Interviewer: How does a nanobody grip a site where tryptophans and a methionine lie among lysines and arginines? The target is an MmcQ family protein from Treponema.

Target: MKYTMRGGEAKIREMEAIGFVRRDGLYVLRKNLPKSGFFAELAFLPGTDSLDVRVYEKTSGERYAIFDMPGASGPFVSAMRDEVRRIVDDVSGRCVGNADIREKYVSYVEEAFSCRADYPWENTPDYCVFRCGNRKWFALVMRITLRQLGLEGDGNVSVVNLKADAEKISAGLVDRKSVFPAYHMNKKYWITVLLSSATDFDFLCRLTERSYGLVSKR

Starting nanobody: QVQLVESGGGSVQAGGSLRLSCAASGNVSIIYVMGWFRQGPGKEREGVASIHLRLGLPYYTDSVKGRFTISQDNAKNTIYLQMNSLKPEDTAMYFCAGIVEPDTDGGRVSDVDYWGRGTQVTVSS

This is the structural model for those sequences.
Amino acid sequence: MKYTMRGGEAKIREMEAIGFVRRDGLYVLRKNLPKSGFFAELAFLPGTDSLDVRVYEKTSGERYAIFDMPGASGPFVSAMRDEVRRIVDDVSGRCVGNADIREKYVSYVEEAFSCRADYPWENTPDYCVFRCGNRKWFALVMRITLRQLGLEGDGNVSVVNLKADAEKISAGLVDRKSVFPAYHMNKKYWITVLLSSATDFDFLCRLTERSYGLVSKR
Amino acid sequence: QVQLVESGGGSVQAGGSLRLSCAASGNVSIIYVMGWFRQGPGKEREGVASIHLRLGLPYYTDSVKGRFTISQDNAKNTIYLQMNSLKPEDTAMYFCAGIVEPDTDGGRVSDVDYWGRGTQVTVSS
């Protein structure tokens, strides 16, 4: 059964620190379940944001296939799924340190451009803008859903909208991995960039400098 | 290519309320911000309230915060300004504004690409 971790990539060092071990290109952790005689095996593929969880009966070593059945219900399997959810949430909380990337980016922009983040919307405190001397936005920081980026899954991510050269956008700047078609801005001239550990931060800084240059000329 | 038509102006006593409407027509898909500006007698045109039509995020000048509310009906390509607790100093010609650039709050006259003809609001003491 697949579980999505929090936004961004898990840190391998943190995963190893809590007991994940490398096995056949995967990172694997075994956790006992409070229901005596069962355990969960969590498998992580590097480069993803998901855990594949399988449940086994401890004495026999047999896989408990009912755990994976979408239509399966009842007190036993439901309680087991609830505990696996709690384990996945604990692993995510320890191994994913991605709350910092938004704050790192905001701090970078404030320092590099000698400006302050502006929070013009009281009801949306996660949104901020960075302005040129002409008061136009060269960066808009938002928190949006994966589905709003055209991605599968449940969850929210921090992003930044930046202006870019129309030629570079046409030539493949949008890779749908860290750079996406602009959310709520003109897709011909704007891009949406993930604020996560998956994004090359030096590249994000270069994109931000270019956005500043493009916006300040108007 | 974009036409803006205001309605809902009129005369009211101080403390009263009015609701302005602005309907956009033509090539409305190019407009990212709509808003209201006003020009009082002998004064320069100033921003009142604006809304980013895609983000749904409103902006207000300090003098109207808590009294005025901007809203949108995207199905009708229309914005509204609910004006409560009106004061004589709110007396002005009110203009609807349309802005093509997506990277602005819409509070500056220099940002405006399209103007309506205006509607008069008069607040008597």

Designer: It has to cover greasy surfaces while accommodating nearby charges. All structures and outcomes here are computed, not measured. Numbering runs sequentially along each chain, without an antibody scheme, and the best design so far is the reference.

Interviewer: The binder's Pro102, in CDR3, rests against the target's Met185 and Trp190. Would binding be better or worse after P102D?

Designer: Better, by prediction, so this becomes the reference. Asp102 keeps both contacts and hydrogen-bonds to the target's Trp190 and Asn186 backbone, probably satisfying groups that proline's ring cannot. The binder's Asp103 also gains a salt bridge to target Lys163.

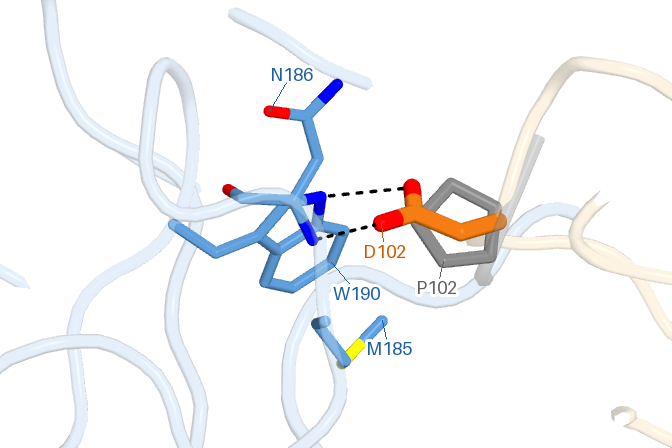
P102D beside target Met185, Asn186 and Trp190, with the old side chain gray, the new one orange and target residues blue. Throughout, dashed lines are the polar contacts of just the one model drawn; some don't hold up in repeat predictions, and the text doesn't count them.

Interviewer: In CDR2, His52 touches target Trp137, and Arg54 touches target His184. What would you expect from H52N+R54V?

Designer: Expect much weaker binding. Val54 still reaches His184, but Asn52 has no steady partner, and several contacts elsewhere disappear. Neither change can be blamed alone.

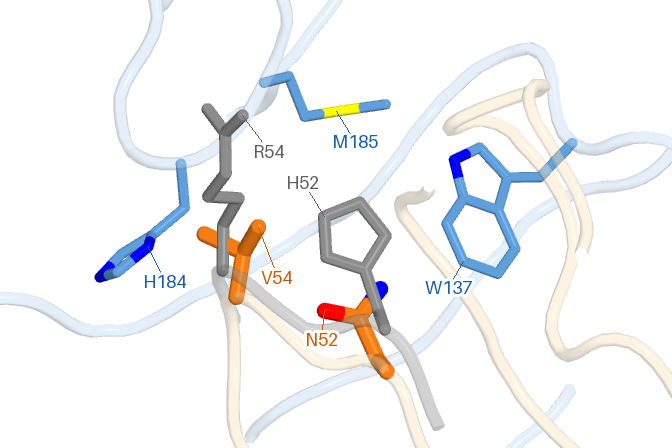
H52N+R54V with target Trp137, His184 and Met185.

Interviewer: Pro58, in CDR2, lies against target Trp121 and hydrogen-bonds to it through the backbone. Does P58A bind less or more avidly than the reference?

Designer: Less avidly, as modelled. Alanine only grazes Trp121, and the hydrogen bond goes. Proline's rigid ring may hold the backbone in position.

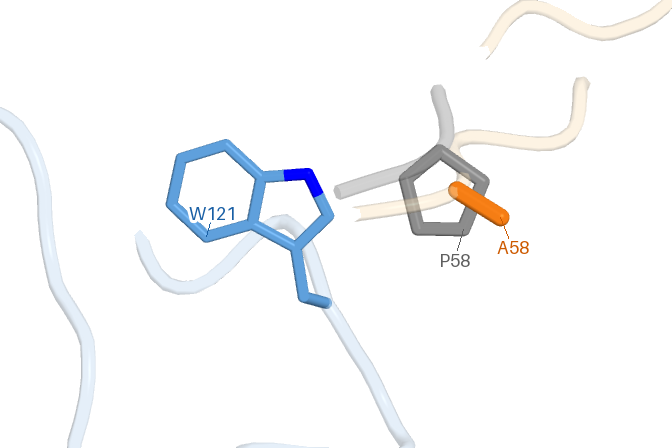
P58A with target Trp121.

Interviewer: Leu57, in CDR2, contacts target Trp121 and Tyr127, while the binder's Asp102 bonds to target Asn186 and Trp190. Does L57Y+D102N weaken or strengthen the grip?

Designer: It weakens the predicted grip greatly. The candidate has no reliable placement on the target, so contacts cannot explain why.

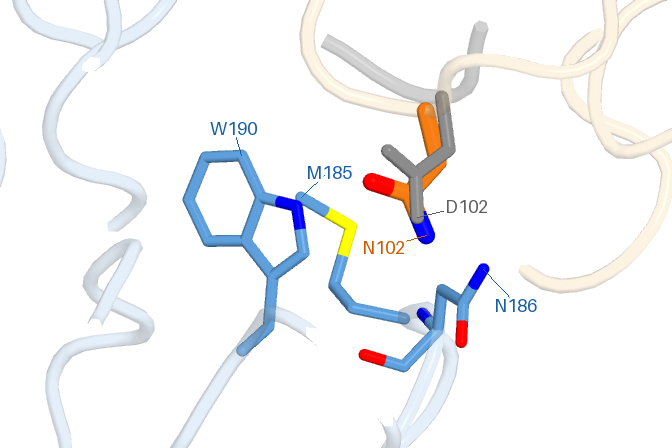
D102N with target Met185, Asn186 and Trp190.

Interviewer: Asp105, in CDR3, pairs with target Arg131 and hydrogen-bonds to target Trp137, which the binder's His52 also touches. Is binding better with H52N+D105Y?

Designer: No, it is predicted to be far worse. Tyr105 reaches the target's Asp118, Pro120 and Trp137 but gives up the salt bridge, and Asn52 again lacks a partner. The lost charge may matter, though the two effects are entangled.

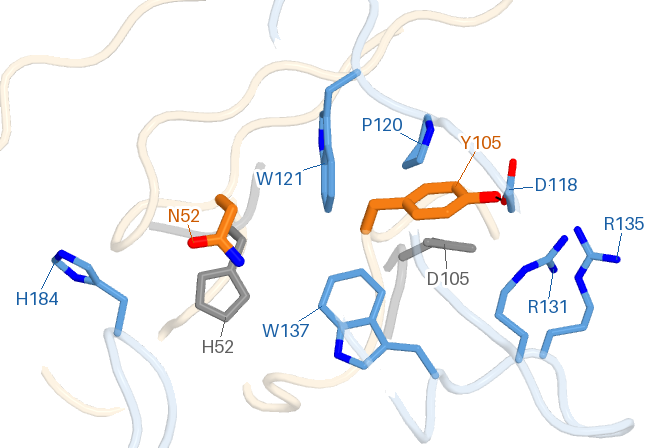
H52N+D105Y with target Asp118, Pro120, Arg131 and Trp137.

Interviewer: In CDR3, Glu101 and Asp103 both pair with target Arg218. Asp103 also meets the target's Lys136, Lys163, Trp190 and Trp137 backbone. Is E101Y+D103F an upgrade?

Designer: No, it is a large predicted downgrade, with no trustworthy binding geometry. Removing two acids beside basic residues could be responsible, but that is conjecture.

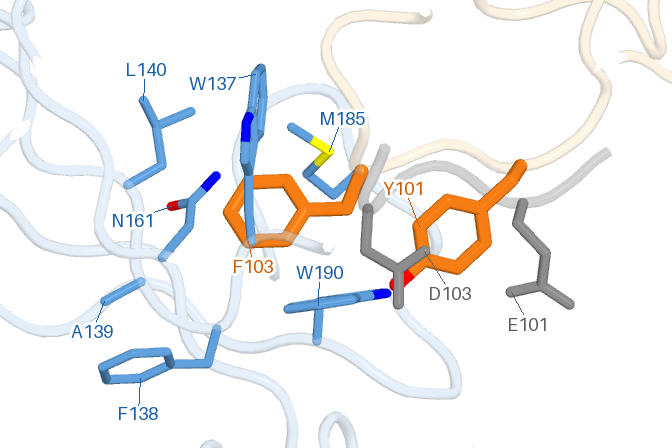
E101Y+D103F with target Trp137, Leu140, Met185 and Trp190.

Interviewer: The binder's Arg54 leans on target His184. Would binding be better or worse after R54K?

Designer: Neither, it is expected to be similar, so the reference stays. Lysine keeps the contact, presumably because it too is long and positively charged.

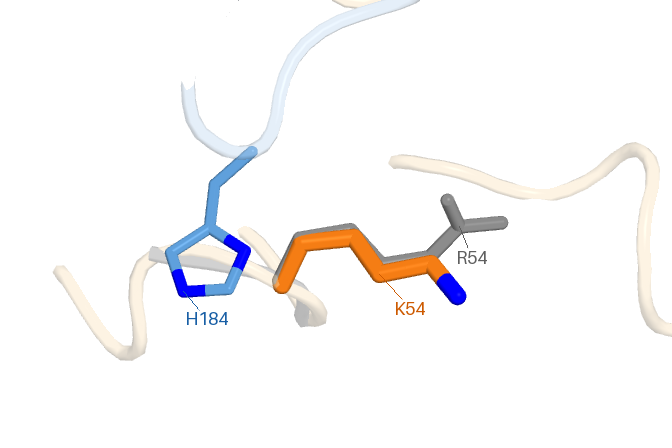
R54K with target His184.

Interviewer: The binder's Asp105 holds target Arg131 and Trp137. What would you expect from D105W alone?

Designer: Expect much weaker binding. Tryptophan merely brushes those residues, making neither the salt bridge nor the hydrogen bond. Together with the tyrosine candidate, this suggests that a small acid suits this spot better than an aromatic ring.

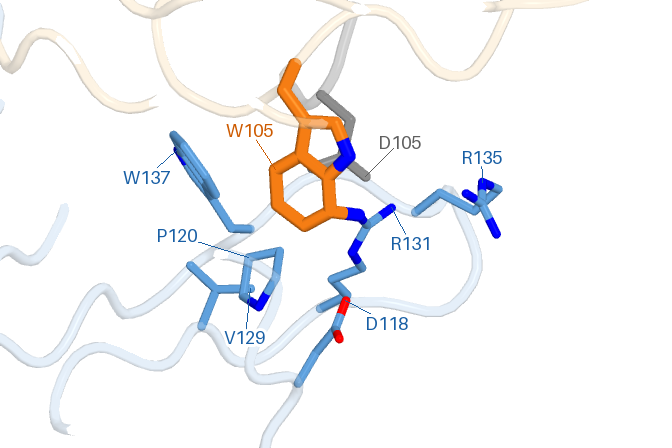
D105W with target Arg131, Arg135 and Trp137.

Interviewer: Tyr32, in CDR1, covers target Met185 and Asn186, and the binder's Asp103 bridges target Lys163 and Arg218. Does Y32T+D103S bind less or more avidly?

Designer: Less avidly, by prediction. Thr32 makes no lasting contact, while Ser103 keeps the backbone bond to target Trp137 but loses the salt bridges. Either loss could contribute.

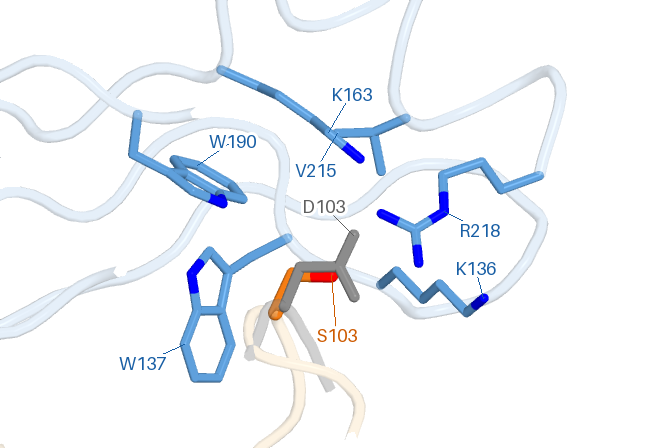
D103S with target Trp137, Lys163, Trp190 and Arg218.

Interviewer: Val33, in CDR1, has no steady target contact, and the binder's Arg54 touches target His184. Does V33I+R54K weaken or strengthen the grip?

Designer: It strengthens the modelled grip, and both changes join P102D in the reference. Lys54 still touches His184, and R54K alone was neutral, which points to Ile33, alone or with lysine. The contacts don't explain it: Ile33 has no steady partner either, and the binder's His52 even leaves target Trp137.

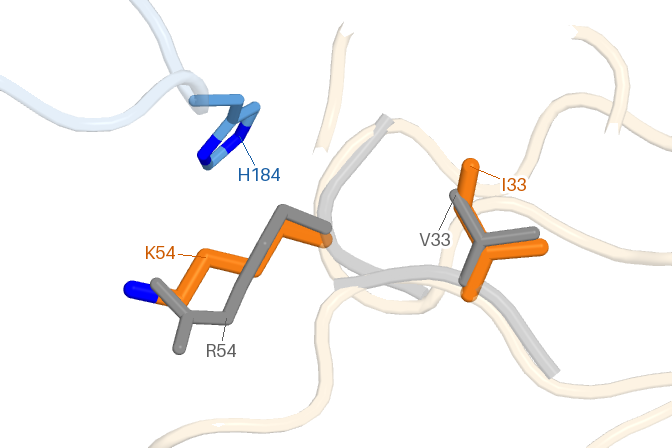
V33I+R54K with target His184.

Interviewer: The binder's Lys54 now meets target His184, and its Asp103 still pairs with target Lys163 and Arg218. Is binding better with K54G+D103Y?

Designer: No, it is predicted to be about the same, and the reference stands. Gly54 hardly reaches His184. Tyr103 keeps the backbone bond to target Trp137, hydrogen-bonds to Lys163 and lies against the target's Lys136, Trp190 and Val215, perhaps offsetting the lost salt bridges.

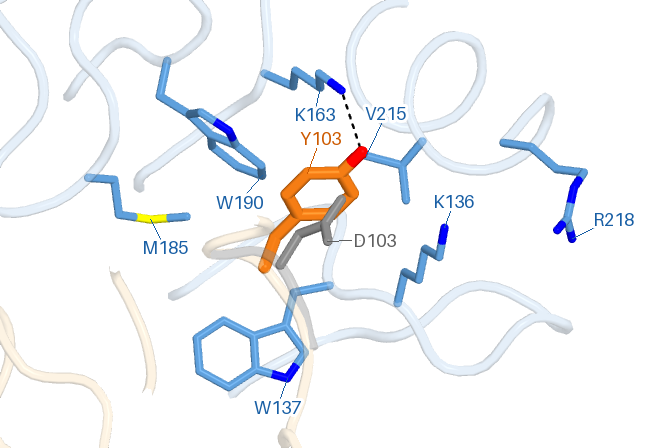
D103Y with target Lys136, Trp137, Lys163, Trp190 and Val215.

Interviewer: In this reference, Pro58 retains its packing and backbone bond with target Trp121. Is P58A an upgrade here?

Designer: No, it is a large computed downgrade. Alanine again loses the bond and nearly all the packing, supporting the idea that proline shapes this part of CDR2.

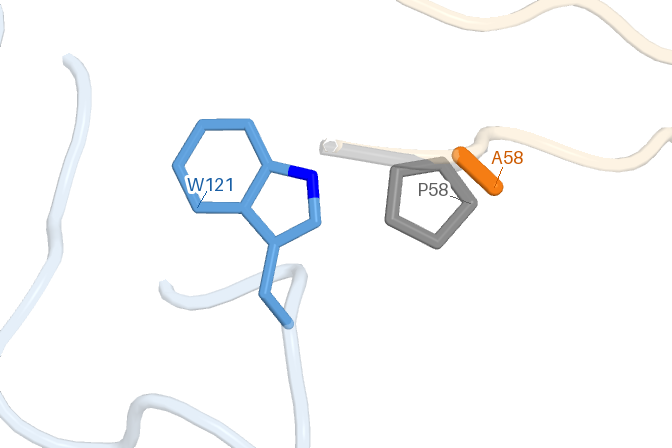
P58A with target Trp121.

Interviewer: Thr104, in CDR3, just skims target Trp137, while the binder's Lys54 contacts target His184. Would binding be better or worse after K54G+T104I?

Designer: Neither, the prediction is similar, so neither change is kept. Ile104 settles against target Lys136, but Gly54 scarcely touches His184, and the binder's Asp103 loses its bridge to target Lys163. Gains and losses may cancel.

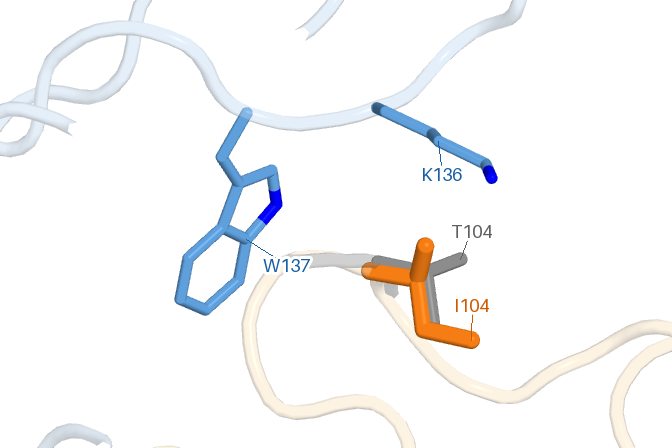
T104I with target Lys136 and Trp137.

Interviewer: Thr104 still only skims target Trp137, and Gly107, also in CDR3, has no steady partner. What would you expect from T104V+G107V?

Designer: Expect stronger binding, making this the reference. Val104 rests against target Lys136, plausibly along its hydrocarbon stem, and the binder's Tyr59 gains contact with target Pro120. Val107 makes no lasting contact but might restrict the loop, so the credit cannot be assigned.

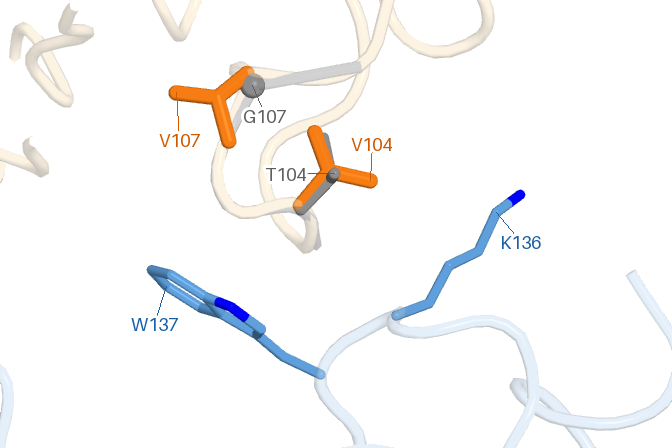
T104V+G107V with target Lys136 and Trp137.

Interviewer: Which design comes out best overall?

Designer: The one carrying V33I+R54K+P102D+T104V+G107V. It is predicted to bind far better than the start, with a confidently modelled interface.

Final nanobody: QVQLVESGGGSVQAGGSLRLSCAASGNVSIIYIMGWFRQGPGKEREGVASIHLKLGLPYYTDSVKGRFTISQDNAKNTIYLQMNSLKPEDTAMYFCAGIVEDDVDGVRVSDVDYWGRGTQVTVSS

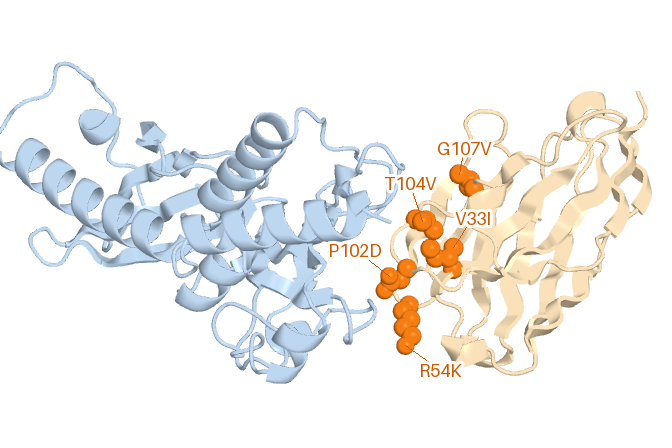
The final complex, with the target pale blue, the binder pale orange and side chains that differ from the start as orange spheres.

Interviewer: What does this target want from a binder?

Designer: The predictions favor an acidic CDR3. The clearest cases are Asp102, hydrogen-bonding to target Asn186 and Trp190, and Asp105, pairing with target Arg131 and Arg135. Glu101 and Asp103 engage target Arg218, and Asp103 also holds target Lys163 and the Trp137 backbone, although tyrosine is tolerated at 103 alongside K54G.

Around those acids, they favor nonpolar and aromatic packing: Leu57 and Pro58 against target Trp121, Tyr32 over target Met185, and Val104 against target Lys136. The binder's branched Ile33 and Val107 accompany gains without steady contacts, and its position 54 appears permissive. They disfavor alanine at 58, bulky aromatics at 105, and the combinations that replace His52, Leu57 with Asp102, or Asp103 with either Tyr32 or Glu101.